Mutations in a minibinder against hypoxic response protein 1

The binder covers a mostly helical surface of bacterial hypoxic response protein 1, where nonpolar and charged side chains lie alongside a few loop residues. All structures are models, and each gain, loss or preservation of binding is assessed by computation rather than measured.

Target sequence: MSVGRICIREVDVIGPDESARVAASRMHARKVGTLIVVDQSMTPVGLVTDRDLTIRVLAEGKDAHRTTVRQIMSAAPSTVQEDTSIEDALAIMRSGTFRRLPVVDEDDQLVGILSLDDILELLAEEFSEIGWLLKQEEPGSLGERWQSGVGPEA

The starting binder, two helices joined by a loop, has this sequence: NERERLERLLAYLERQARILEAIIEILRRQNGDDGVDEEIEELEHILRRIYRMIERVRRRLAQ

Each variant is built on and compared with the current lead, initially the starting binder. Mutations always refer to the binder, and the residues named as contact partners belong to the target.

The first variant, p.Glu2Arg, reverses a charge early in helix 1, where contacts are unknown because the starting binder cannot be placed reliably. Affinity is expected to stay about the same, and the mutation is not kept. Arg2 finds no consistent partner.

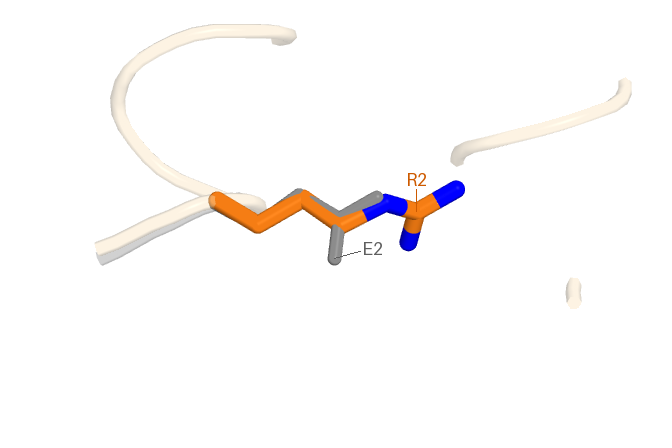
Close-up of p.Glu2Arg with the old binder laid onto the new pose, the old side chain gray and the new one orange; target residues, blue in close-ups, are too distant to appear here. In every panel, a dashed line is a polar contact in that particular model; the discussion ignores those that don't recur across predictions.

Next, p.Arg15His + p.Ile26Glu changes two helix 1 residues whose contacts are likewise unknown. The pair is expected to reduce affinity and is discarded. The binding mode remains uncertain, so contacts offer no explanation.

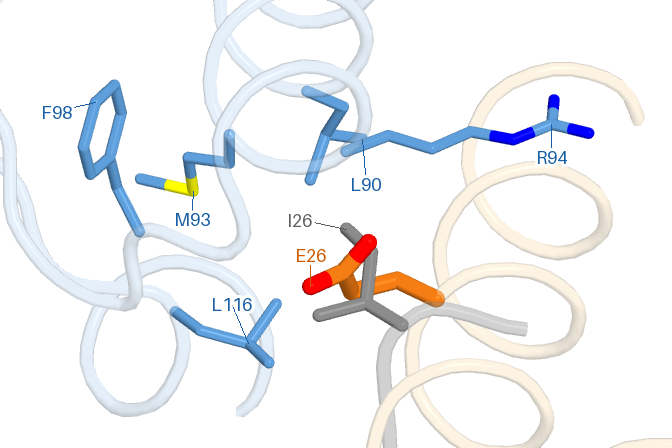
p.Ile26Glu with target Leu90, Met93, Arg94 and Leu116.

In helix 2, p.Asp37Arg + p.Leu43Val + p.Arg56Glu also replaces residues without established partners. This variant is expected to enhance affinity and becomes the current lead. A credible complex emerges, with Val43 against Leu120. Arg37 and Glu56 make no lasting contact, and no single mutation can be credited.

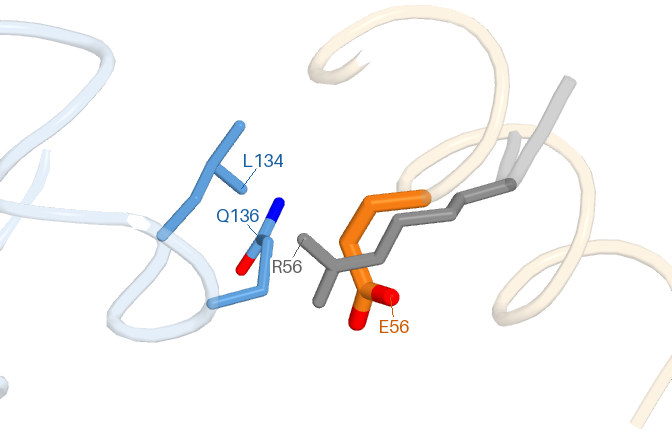
p.Arg56Glu with target Leu134 and Gln136.

In p.Gln16Trp + p.Arg29Tyr + p.Arg60Val, the outgoing Gln16 touches Leu123 and Phe127, Arg29 lies against the similarly charged Arg94, and Arg60 hydrogen-bonds to the Leu134 backbone. Reduced affinity is expected, and the variant is dropped. The binder can no longer be placed reliably, perhaps because bulky rings crowd the interface or because valine cannot supply that hydrogen bond.

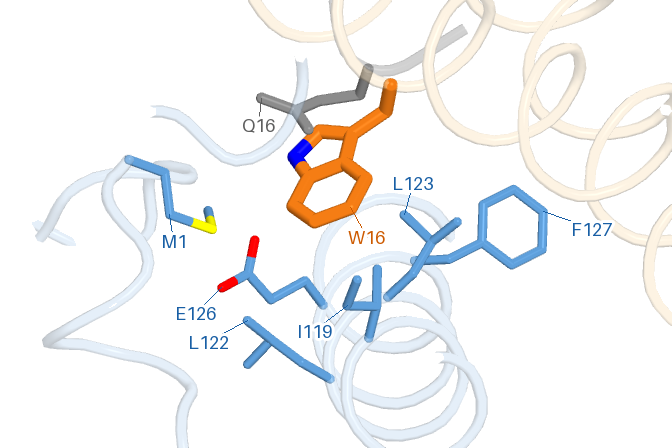
p.Gln16Trp with target Leu123, Glu126 and Phe127.

The variant p.Leu9Ser + p.Met53His + p.Glu56Ile alters Leu9, which touches Ile130 and Trp146; Met53, which meets Phe127, Ile130, Gly131 and Leu134; and the unengaged Glu56. Little change in affinity is expected, so the current lead stands. Ser9 and Ile56 have no steady partners, while His53 retains Phe127 and Leu134. The large nonpolar side chains at 9 and 53 appear dispensable.

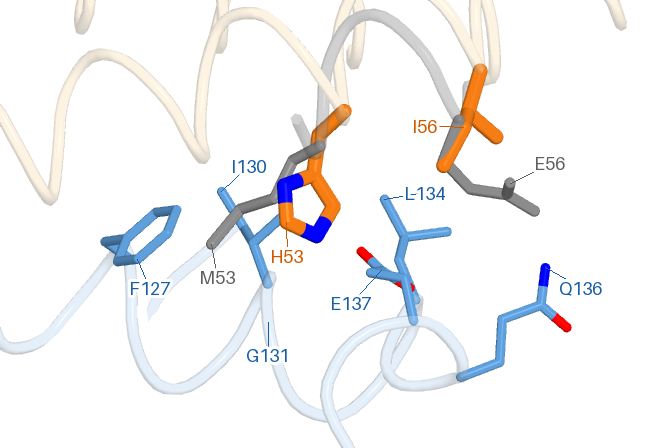
p.Met53His and p.Glu56Ile with target Phe127, Ile130 and Leu134.

With p.Leu9Ile + p.Leu20Met + p.Gln30His, Leu9 changes again, along with Leu20, which contacts Leu123, and the loop residue Gln30, which hydrogen-bonds to Arg99. The set is expected to preserve affinity and is not adopted. Ile9 meets Leu142 and Trp146, Met20 adds Leu120, and His30 bonds to the Thr97 backbone while touching Arg99. Comparable contacts seem to replace the old ones.

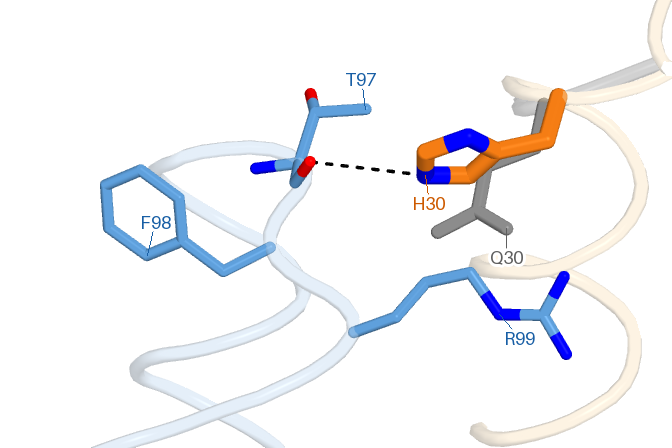
p.Gln30His with target Thr97, Phe98 and Arg99.

The combination p.Glu2Arg + p.Met53Ala replaces the unengaged Glu2 and trims Met53 where it spans Phe127 to Leu134. It is expected to enhance affinity, and both mutations are kept. Arg2 grazes Pro139, Ala53 retains only Phe127, and binder Ile19 and Arg49 gain Leu123 and Phe127, respectively. Alanine may let the helices settle closer, although its effect is not isolated.

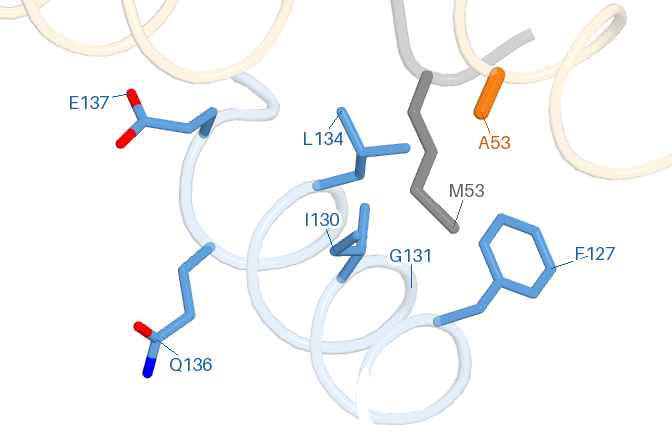
p.Met53Ala with target Phe127, Ile130, Gly131 and Leu134.

In p.Arg5Tyr + p.Arg15Lys + p.Ile23Leu, the original Arg5 has no regular partner, Arg15 touches Met1 and forms a salt bridge with Glu87, and Ile23 nestles among Leu90, Leu116 and Leu120. The variant is expected to reduce affinity and is rejected. No dependable complex results. Altered shape within the leucine cluster is one possible cause, and the new tyrosine is another.

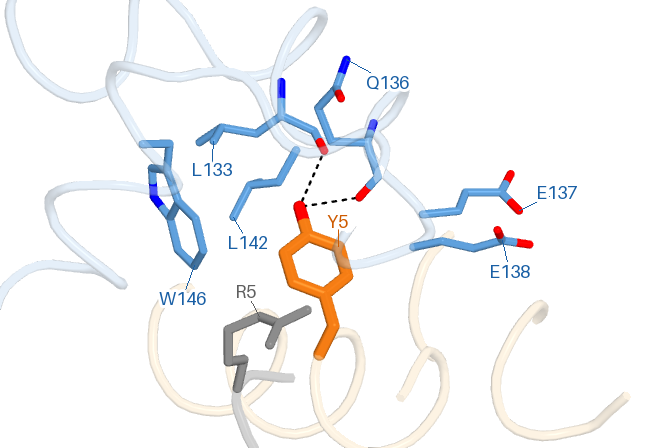
p.Arg5Tyr with target Leu133, Glu137, Leu142 and Trp146.

The single mutation p.Ile26Val removes a methyl group from a helix 1 residue contacting Leu90, Met93, Arg94 and Leu116. Enhanced affinity is expected, and Val26 enters the current lead. It keeps the same partners, although binder Glu25 and Arg29 lose interactions with Arg94. A smaller branched side chain probably fits this largely nonpolar patch more comfortably.

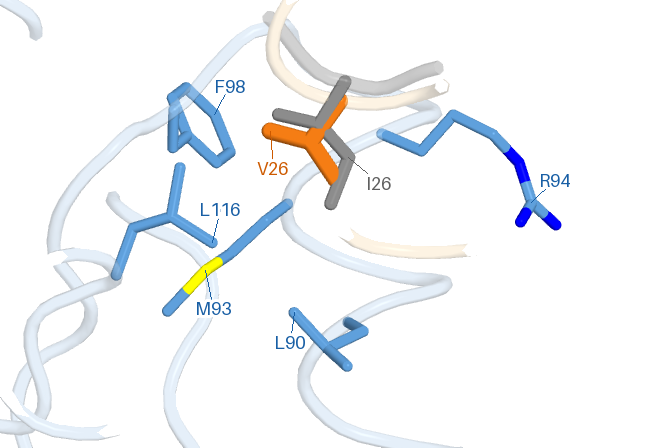
p.Ile26Val with target Leu90, Met93, Arg94 and Leu116.

The variant p.Arg5Met + p.Leu20Tyr + p.Arg49Ala replaces residues that, respectively, form a salt bridge with Glu137, touch Leu123 and lean on Phe127. Affinity is expected to fall, and the set is not retained. Met5 shifts to Gly143 and Gln147, Tyr20 hydrogen-bonds to the backbone of Leu123 and Ala124, and Ala49 still meets Phe127. Binder Arg60 loses its hold on Leu134 and Glu138, which may outweigh the new contacts.

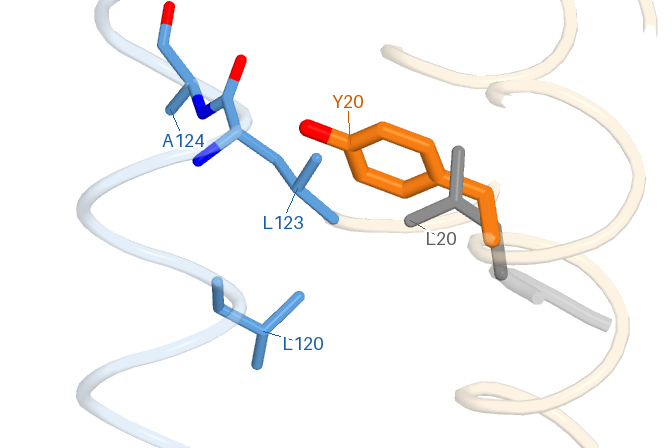
p.Leu20Tyr with target Leu120, Leu123 and Ala124.

In p.Leu9Ala + p.Tyr12Thr + p.Arg49Ala, smaller residues replace Leu9, now against Leu134; Tyr12, hydrogen-bonded to Glu126; and Arg49, beside Phe127. Together they are expected to enhance affinity and are carried forward. Ala9 brushes Ile130, Thr12 rests on it, and Ala49 keeps Phe127. Binder Leu13 and Ala53 gain Phe127, and Gln16 bonds to Glu126. Less bulk plausibly lets both helices close around the target's ring.

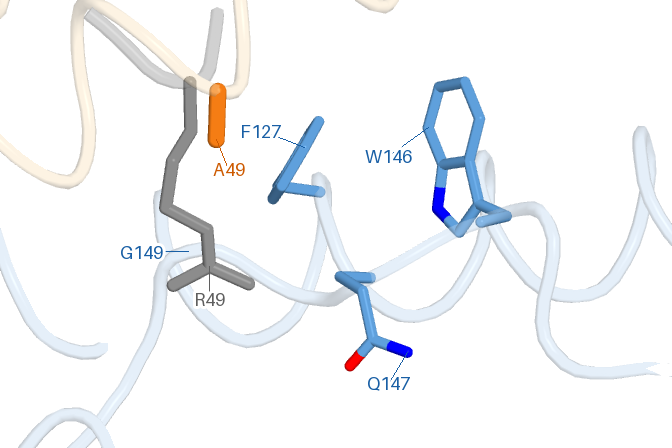
p.Arg49Ala with target Phe127, Trp146 and Gln147.

The set p.Leu13Ser + p.Arg15Thr + p.Glu39Asp changes Leu13, against Phe127 and Ile130; Arg15, engaging Met1 and Glu87; and Glu39, paired with Arg99 near the acidic Asp117. It is expected to reduce affinity and is set aside. Ser13 only skims Ile130, Thr15 disengages, and Asp39 preserves the salt bridge. Lost nonpolar cover at position 13 is a likely contributor.

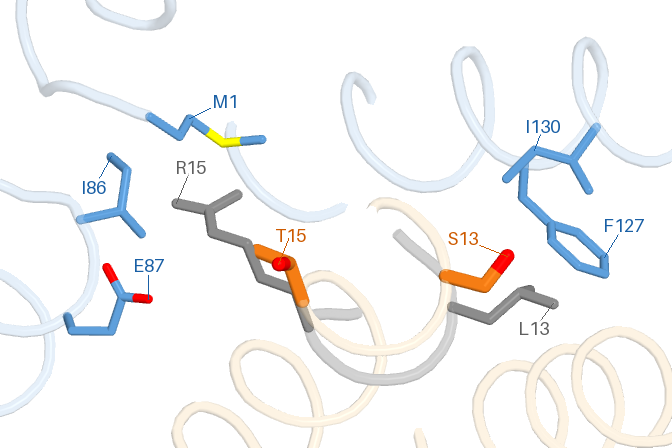
p.Arg15Thr and p.Leu13Ser with target Met1, Glu87, Phe127 and Ile130.

In p.Arg5Met + p.Gln16Pro + p.Ile50Thr, the outgoing Arg5 pairs with Glu137, Gln16 touches Leu123 and Phe127 while bonding to Glu126, and Ile50 contacts Phe127. The expected result is reduced affinity, so the current lead remains. Met5 meets Gln136, Pro16 loses the hydrogen bond, and Thr50 makes only marginal contacts. Proline may distort helix 1, while threonine offers the ring less nonpolar surface.

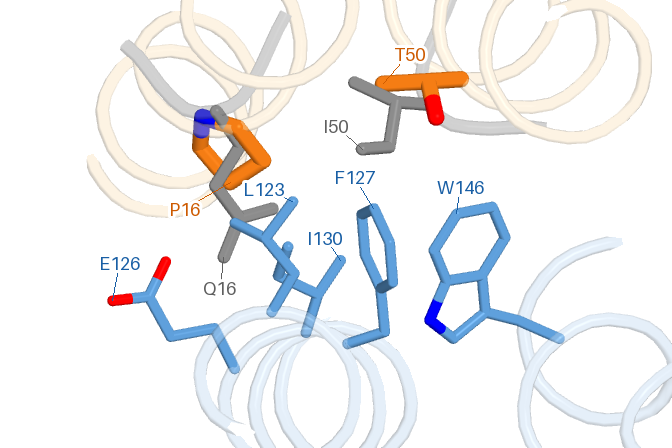
p.Gln16Pro and p.Ile50Thr with target Leu123, Glu126 and Phe127.

The pair p.Arg29Pro + p.Glu56Lys replaces Arg29, near the positive Arg94, and Glu56, which lacks a partner. Affinity is expected to drop, and neither mutation is kept. Neither new residue engages the target consistently. Proline may disrupt the end of helix 1, though the charge reversal could also matter.

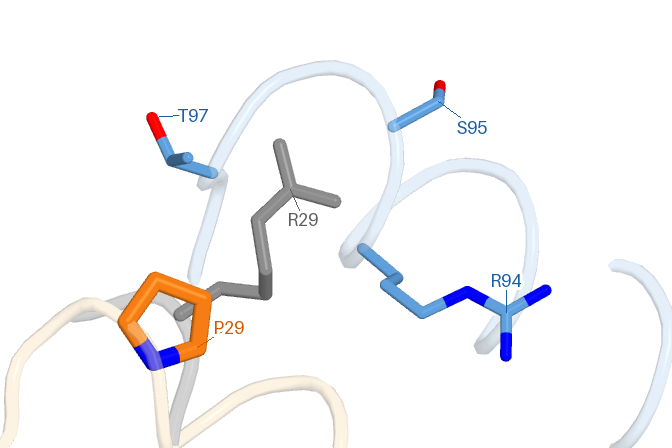
p.Arg29Pro with target Arg94, Ser95 and Thr97.

The variant p.Arg2Lys + p.Arg15Lys + p.Glu25Asp conserves charge at Arg2, against Glu137; Arg15, engaging Met1 and Glu87; and Glu25, just reaching Arg94. It is expected to leave affinity essentially unchanged and is not adopted. Lys2 and Asp25 make faint contacts, and Lys15 keeps Met1 but not Glu87, suggesting that this salt bridge is dispensable.

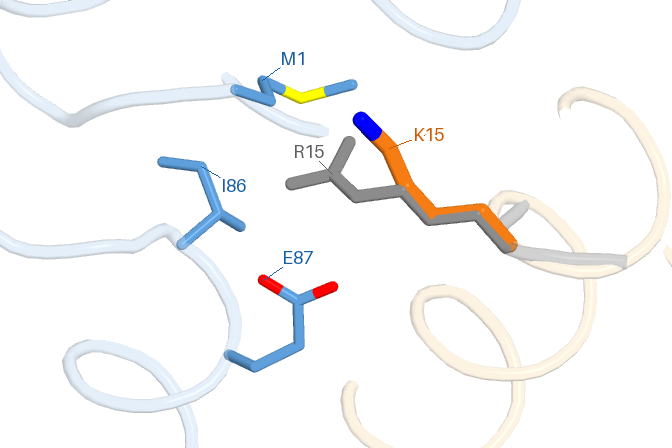
p.Arg15Lys with target Met1, Ile86 and Glu87.

With p.Arg5Met + p.Arg15Asn, neutral residues replace the arginines paired with Glu137 and Glu87. This variant is expected to enhance affinity and becomes the current lead. Met5 lies against Glu137, Asn15 only grazes Met1 and Glu87, and binder Arg60 takes up a salt bridge with Glu137. That exchange may help, but Met5 also appears in rejected variants, so context probably matters.

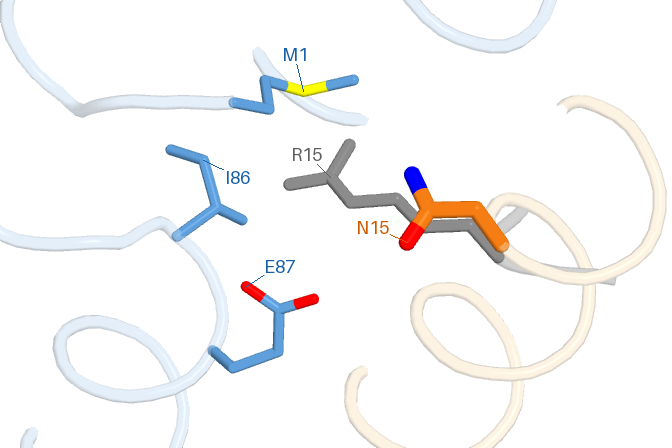
p.Arg15Asn with target Met1, Ile86 and Glu87.

Alone, p.Arg29Ala removes a positive side chain lying against Arg94. No appreciable change in affinity is expected, and Arg29 stays. Ala29 still touches Arg94, so the charge repulsion apparently costs little.

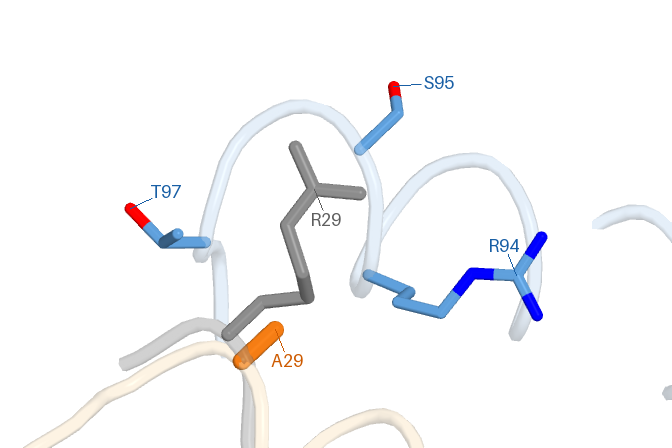
p.Arg29Ala with target Arg94, Ser95 and Thr97.

The combination p.Asn15Arg + p.Gln16Asn + p.Leu20Tyr alters Asn15, loosely beside Met1 and Glu87; Gln16, engaging Leu123, Glu126 and Phe127; and Leu20, against Leu123. Affinity is expected to rise, and all three are kept. The restored Arg15 touches Met1 and now pairs with Glu126, Asn16 retains Leu123 and the Glu126 hydrogen bond, and Tyr20 spans Leu120 and Leu123. Arg15 and Tyr20 have both appeared in less favored designs, so the benefit probably depends on their neighbors.

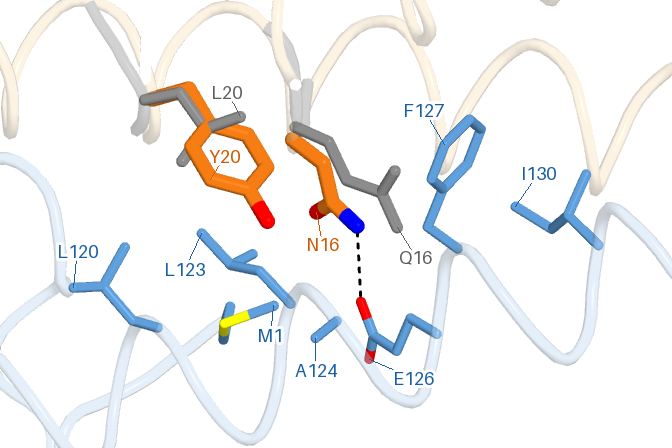
p.Gln16Asn and p.Leu20Tyr with target Leu120, Leu123, Glu126 and Phe127.

In p.Ala9Met + p.Gln30Lys + p.Glu42Asp, the outgoing Ala9 contacts Ile130, Gln30 hydrogen-bonds to Arg99, and Glu42 is unengaged. The variant is expected to reduce affinity and is discarded. Met9 reaches Ile130, Leu133 and Leu134, Lys30 trades Arg99 for Thr97, and Asp42 stays free. Placing lysine near the positive Arg99 and losing the hydrogen bond may outweigh the added packing.

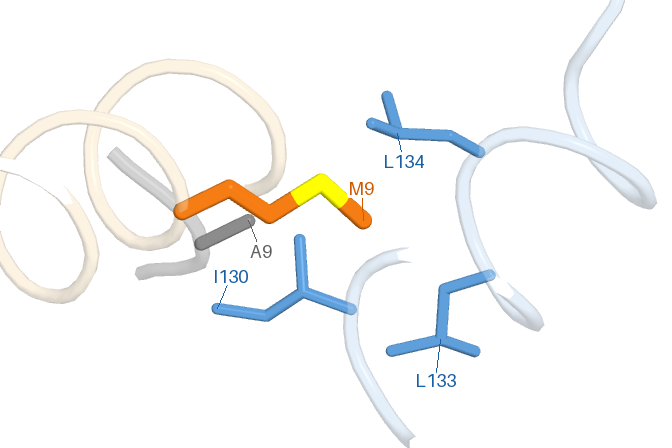
p.Ala9Met with target Ile130, Leu133 and Leu134.

The best design overall is the lead produced by p.Asn15Arg + p.Gln16Asn + p.Leu20Tyr. It has a confidently modelled interface and is predicted to bind far better than the starting binder.

Final sequence: NRREMLERALATLERNARIYEAIIEVLRRQNGDDGVREEIEEVEHILRAIYRAIEEVRRRLAQ

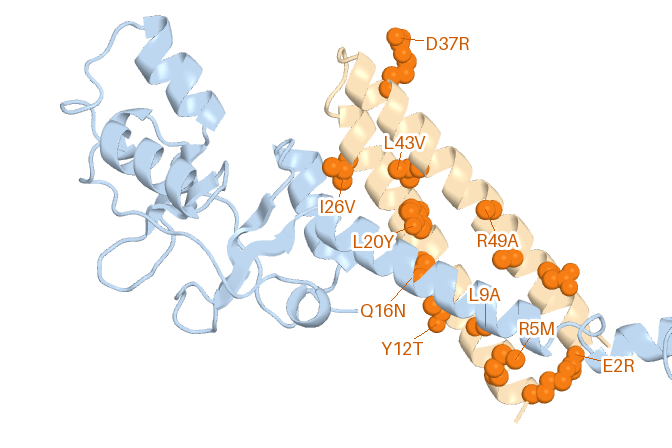
The final complex, with the target pale blue, the binder pale orange and side chains that differ from the start as orange spheres.

The predictions favor close nonpolar coverage of two target patches. Around target Phe127 and Ile130, binder Leu13 and Ile50 supply hydrophobic bulk, with small residues at 9, 12, 49 and 53. Along target Leu90, Leu116, Leu120 and Leu123, the binder uses Ile19, Tyr20, Ala22, Ile23, Val26 and Leu27. The preference for valine over isoleucine at 26 is the only gain traced to a single mutation.

At the edges, the predictions favor complementary polar groups: binder Arg15 and Asn16 at target Glu126, Gln30 and Glu39 at target Arg99, and Arg2 and Arg60 at target Glu137, with Arg60 also bonding to the target's Leu134 backbone. They argue against proline in helix 1, polar or charged replacements at 13, 26 and 50, tryptophan at 16 and lysine at 30, although each of these was tested only alongside other mutations.